# Shaping a Minibinder for a DinB-like Protein

The target was a DinB-like domain-containing protein from the Bacteroidota/Chlorobiota group. Its binding site spanned helices and loops bearing a mixture of nonpolar, polar and charged side chains.

Target sequence: MPSPDIASPQIERYLQGFRDIKSNAEALVHGTDDEILNTPPAPDAWSAIQCFDHLNTAGWLLLARMERSINDAEENGPYGEGPFEYGFVSRMMIRLMQPSSRLSIPAPASYAPDAHNTLEPHAVTTEFLQLQDDLIHCCERSTGLDLRNVRVASPAVPIVSISLGAWYEATIAHEERHLAQARNAVRAAIDV

The starting binder, with 63 residues and three helices: MSQKERILKFLEYILDELEEYGEEDDKDFYNFAEDMYNSIKDGDDSFLDKDSEYYNFFFFFFY

All structures and binding outcomes were in silico predictions from a model of the interface, not measurements. Each round mutated the binder and compared it with the running best, initially the starting design. Only improvements were carried forward.

## The aromatic face of the helices

Round 1, Phe10→Pro/Phe58→Gln/Phe61→Leu, was predicted to be neutral. In helix 1, proline gave up the contacts of Phe10 with target Leu96 and Ile105. In helix 3, Gln58 only grazed target Ile105, where phenylalanine had rested against both Ile105 and Tyr111. Leu61, however, settled against target Leu96, and the binder shifted and formed new hydrogen bonds, which may have offset the losses.

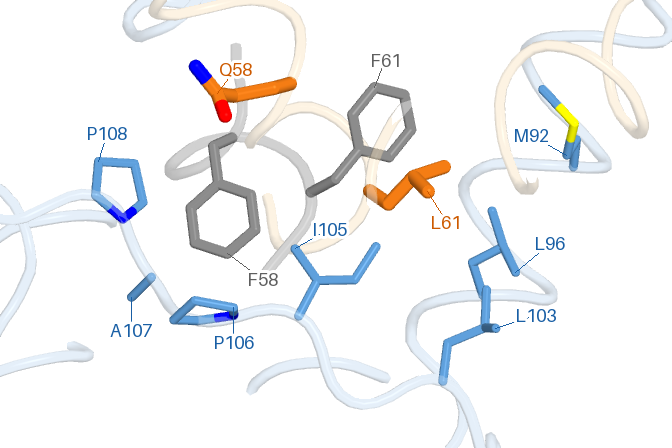
Phe61→Leu and Phe58→Gln, with old side chains in gray, new ones in orange, and target residues including Leu96 and Ile105 in blue. Each close-up shows one of several predicted models, with close polar atoms joined by dashes; a bond that most other predictions lack is treated as absent in the text.

In round 2, Glu17→Ser/Asn56→Asp left predicted binding about the same. Ser17 in helix 1 lay against target Phe88, which glutamate had only brushed. In helix 3, Asp56 kept the contact with target Ala156, plausibly because aspartate and asparagine are so alike in shape.

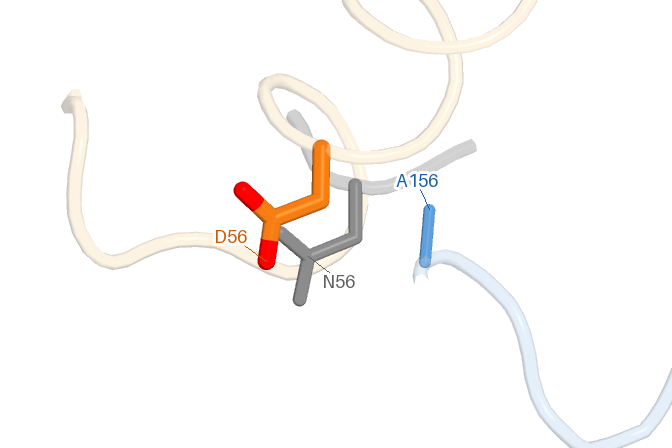
Asn56→Asp beside target Ala156.

Tyr21→Asp/Phe29→Asn/Phe62→Tyr, in round 3, was predicted to be harmless. Position 21 lost its aromatic contact with target Phe88. In helix 2, Asn29 exchanged target Met92 for Val89, kept Val160, and hydrogen-bonded to the backbone of Ser161. Tyr62 stayed against target Ile105 while its backbone bonded to target Arg177. New polar contacts apparently balanced the lost packing.

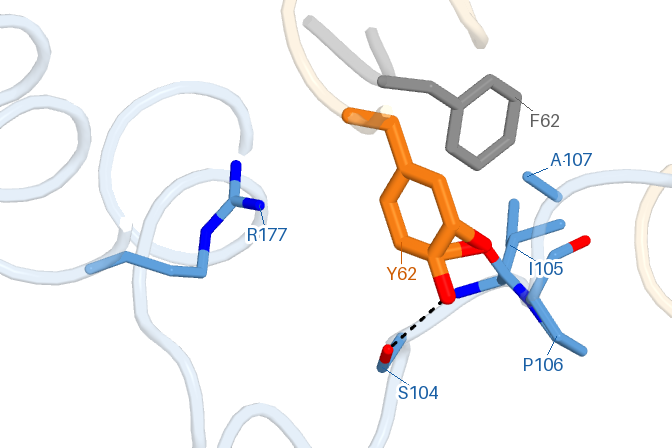
Phe62→Tyr with target Ile105, Pro106, Ala107 and Arg177.

Round 4 brought Gln3→Arg/Leu48→Lys/Tyr55→Met, which matched the running best in silico. Position 3 lost its hydrogen bonds to the target backbone at Ala107 and Ala109, loop residue 48 left target Pro108, and position 55 let go of target Tyr111. Binder Asp26 gained a bond to the backbone of target Val89, but the contacts did not fully explain why the losses cost so little.

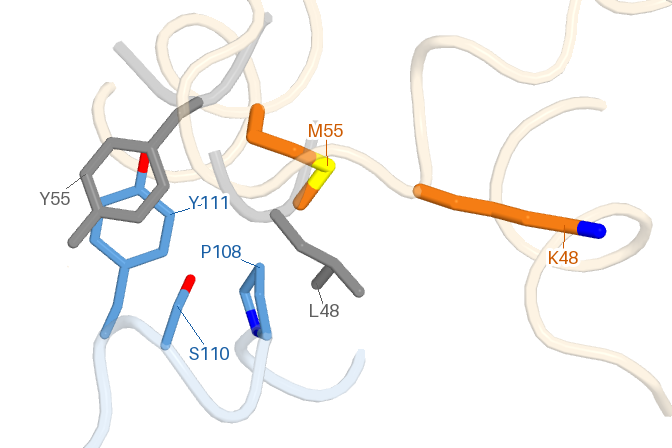
Tyr55→Met and Leu48→Lys near target Pro108, Ser110 and Tyr111.

For Phe32→Tyr/Phe61→Met in round 5, the prediction was neutral. Tyr32 in helix 2 kept target Val157 and also reached Ile159. Met61 nestled against target Met93, replacing faint contacts with Leu96 and Met97. Both mutations preserved largely nonpolar side chains on a nonpolar surface, a likely reason that little changed.

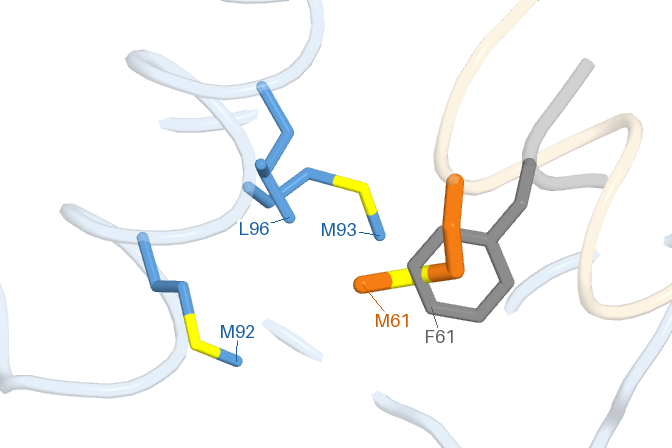
Phe61→Met beside target Met92, Met93 and Leu96.

## The two ends of the binder

Round 6 tested Tyr63→Asn alone, and it was predicted to leave binding essentially unchanged. The C-terminal tyrosine had leaned on target Trp46 and Ala107, with its backbone bonded to target His54 and His174. Asparagine instead bonded to the backbone of target Ile105, and its own backbone engaged target Arg177 and His178, seemingly an even exchange.

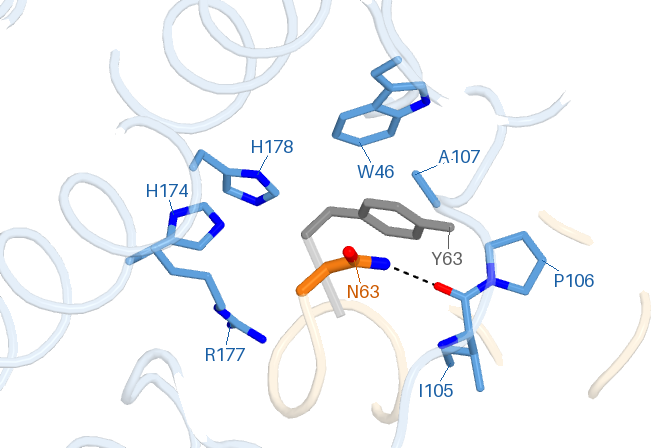
Tyr63→Asn among target Trp46, Ile105, His174, Arg177 and His178.

In round 7, Tyr55→Phe/Phe60→His performed on a par with the running best in silico. Phe55 remained against target Tyr111 and added Pro108, although its backbone hydrogen bond disappeared. The more polar His60 touched target Ala156 in place of Met93, Ser154 and Trp167, suggesting that this packing was dispensable in the starting design.

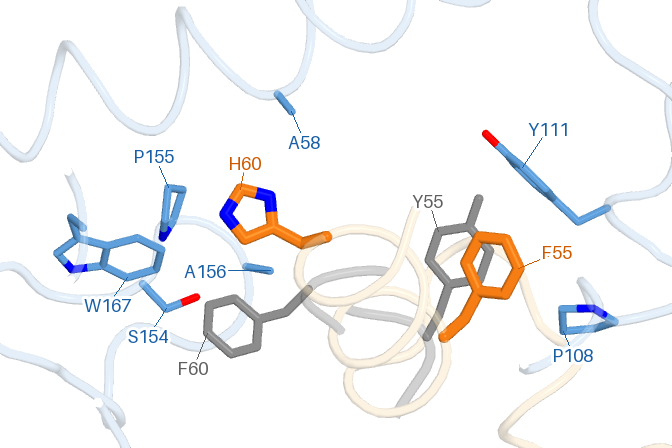
Phe60→His and Tyr55→Phe with target Pro108, Tyr111, Ala156 and Trp167.

Round 8, Gln3→Asp/Glu17→Asp/Tyr63→Asn, was predicted to strengthen binding and became the running best. The binder shifted, and Asp3 hydrogen-bonded to the side chain of target Ser110 and the backbone of Ala109 and Ser110. Such hydroxyl and amide groups suit a carboxylate. Asp17 rested more fully against target Phe88. Asn63 bonded to the backbone of target Tyr111 and touched Pro113, while its own backbone added target His178 to His54 and His174. Since Tyr63→Asn alone had been neutral, the gain presumably required at least one of the aspartates, perhaps acting together with it.

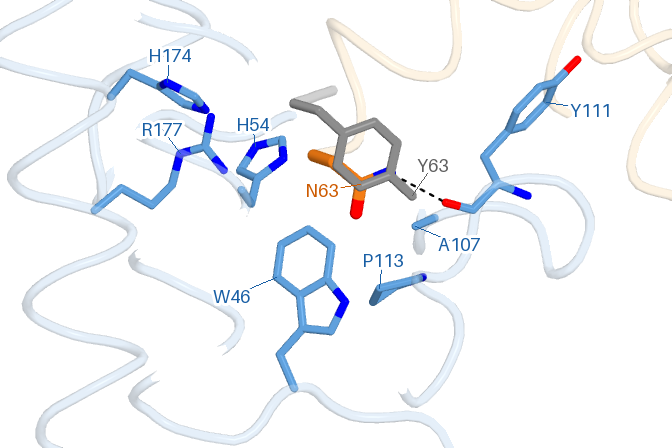
Tyr63→Asn with target His54, Tyr111, Pro113 and His174.

## The arginine patch and its neighbors

Asp25→Glu/Phe59→Tyr, in round 9, was predicted to be beneficial, and both mutations were kept. In helix 2, Asp25 had scarcely reached target Arg148 and Arg151. Glutamate, one methylene longer, formed salt bridges with both and a hydrogen bond to the backbone of target Gly87. Tyr59, like phenylalanine before it, only skimmed the target near His54 and Tyr111. The salt bridges were the likelier cause, although neither mutation was tested alone.

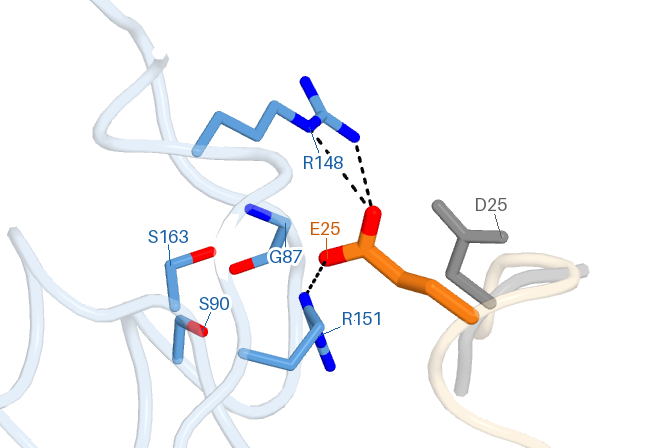
Asp25→Glu with target Gly87, Arg148 and Arg151.

In round 10, Glu25→Lys/Tyr55→His was predicted to weaken binding severely. The binder could not be placed reliably, so its new contacts were unknown. Lysine would have brought positive charge to target Arg148 and Arg151, plausibly turning attraction into repulsion. Position 55, which lay against target Tyr111, had earlier tolerated methionine and phenylalanine, but a cost from histidine could not be excluded.

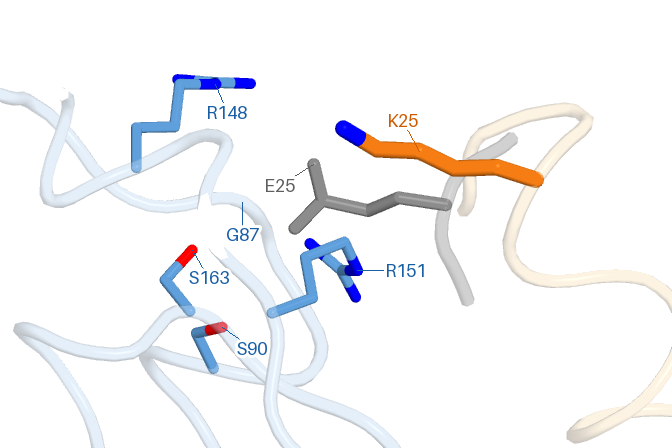
Glu25→Lys with target Gly87, Arg148 and Arg151.

Round 11, Ile7→Val/Asp17→Glu, was predicted to be neutral and was not retained. The shorter Val7 drew back from target Pro108 and Tyr111, while Glu17 kept target Phe88 and gained a salt bridge to Arg95. Binder Glu23 meanwhile lost its salt bridge to target Arg91, so gains and losses may have canceled.

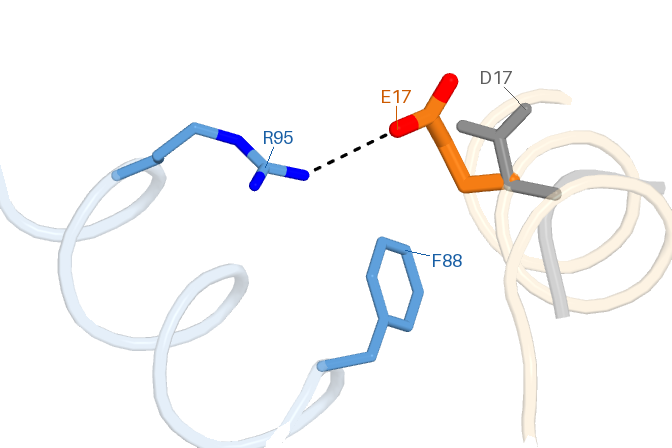
Asp17→Glu beside target Phe88 and Arg95.

## The target's proline-rich loop and its surroundings

With Asp3→Gly/Phe10→Leu, round 12 underperformed in silico. Glycine had no side chain to bond with target Ser110 or lean on Pro108, and leucine did not maintain the ring's contacts with target Leu103 and Ile105. Binder Ile7 also lost its packing. The start of helix 1 appeared to loosen, though either mutation could have been responsible.

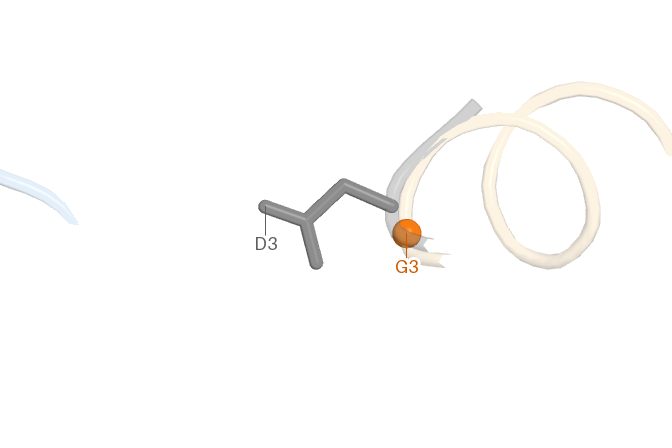
Asp3→Gly, with the earlier binder superimposed on the new pose.

Asn63→Gly, the sole mutation of round 13, was predicted to be deleterious. The terminal backbone left target His54, His174, Arg177 and His178 for Arg102, and the side-chain bond to target Tyr111 vanished. The binder moved, detaching its Asp3 from target Ser110. Glycine can make the same backbone bonds in principle, so a side chain probably helped hold the terminus in position.

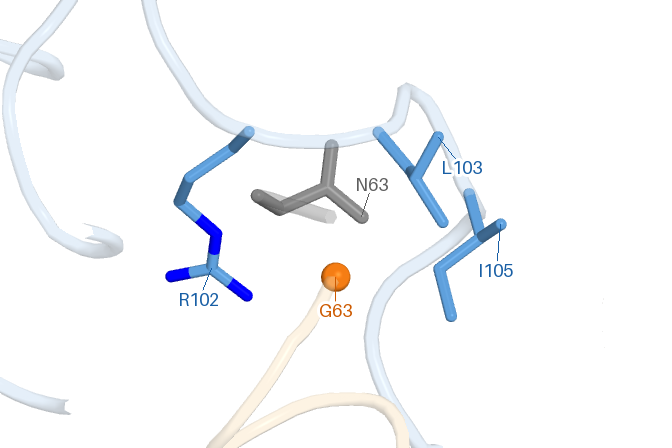
Asn63→Gly near target Arg102, Leu103 and Ile105, with the earlier binder superimposed on the new pose.

In round 14, Tyr13→Met/Tyr21→His/Phe61→Tyr was predicted to be harmful. Local changes were modest: Met13 lost a faint contact with target Ser104, His21 stayed on target Phe88, and Tyr61 kept target Met93 but lost Leu96. The binder also shifted, and its Asp3 parted from target Pro108 and Ser110. That distant loss may have mattered, but it could not be traced to one mutation.

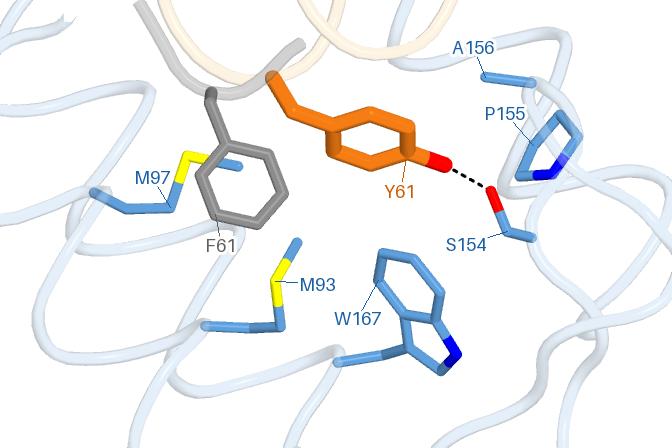
Phe61→Tyr near target Met93, Met97 and Trp167, with the earlier binder superimposed on the new pose.

Round 15 combined Asp17→Ile/Glu25→Trp/Asn63→Met and was predicted to weaken binding. Ile17 added target Met92 to Phe88. Trp25 lay against target Asn149 and Arg151 but could form no salt bridges. Met63 packed among target Trp46, Ala107 and Tyr111 and kept its backbone bonds to the histidines, yet lost the bonds to target Tyr111 and Arg177. The extra nonpolar contact apparently did not repay the lost polar interactions.

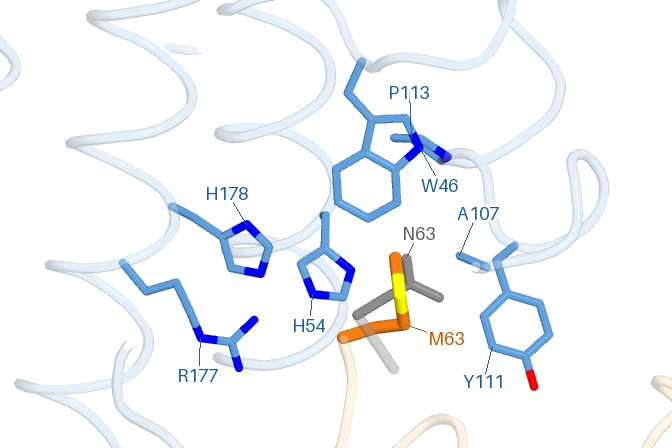
Asn63→Met among target Trp46, His54, Ala107, Tyr111 and His178.

Phe10→Tyr, in round 16, outperformed the running best in silico and was kept. The ring stayed against target Ile105 but no longer packed against Leu103. Elsewhere, binder Phe61 gained a backbone bond to target Arg102 and left Met93. The gain belonged to this one mutation, but the contacts did not clearly explain it, since the new hydroxyl showed no hydrogen bond to the target.

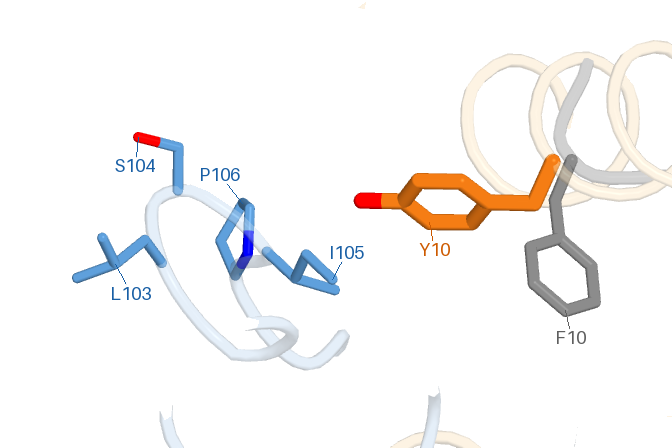
Phe10→Tyr beside target Leu103, Ser104, Ile105 and Pro106.

## The interface as a whole

The best design came from round 16 and carried Gln3→Asp/Phe10→Tyr/Glu17→Asp/Asp25→Glu/Phe59→Tyr/Tyr63→Asn. It far outperformed the starting design in silico, and its interface was predicted with confidence.

Final sequence: MSDKERILKYLEYILDDLEEYGEEEDKDFYNFAEDMYNSIKDGDDSFLDKDSEYYNFFYFFFN

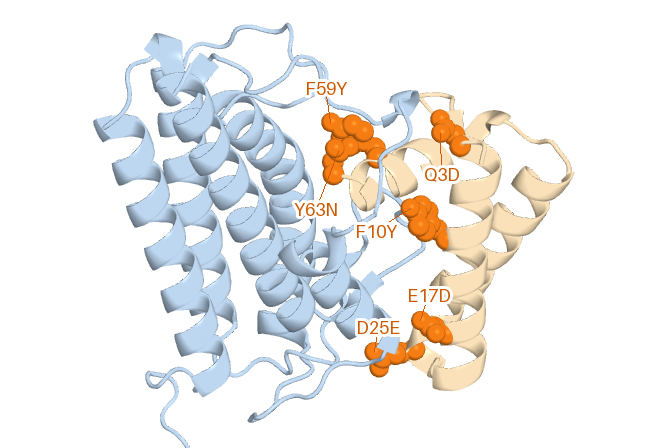
The final complex, with the target in pale blue, the binder in pale orange, and side chains that differ from the start as orange spheres.

The predictions favored a nonpolar face held by polar anchors. On that face, binder Leu18 and Tyr21 met target Phe88, binder Phe29, Phe32 and Phe57 covered the patch around target Val157 and Val160, and binder Ile7 and the aromatic residues of helix 3 surrounded target Tyr111. Several of these positions tolerated substitution, while position 10 favored tyrosine over phenylalanine.

Among the anchors, the predictions favored glutamate at binder position 25, long enough to reach target Arg148 and Arg151, alongside binder Glu23, which paired with target Arg91 and Arg148. They favored asparagine at position 63, with its backbone against the target's histidines and its side chain bonded to target Tyr111. Aspartate at position 3, beside target Pro108, accompanied the better designs, although its bonds to target Ser110 were absent from the final model.

The predictions disfavored glycine at the C terminus. With less certainty, because the mutations came in groups, they also argued against a positive or bulky uncharged residue at position 25, against trimming positions 3 and 10 together, and against trading polar anchors for additional nonpolar contact.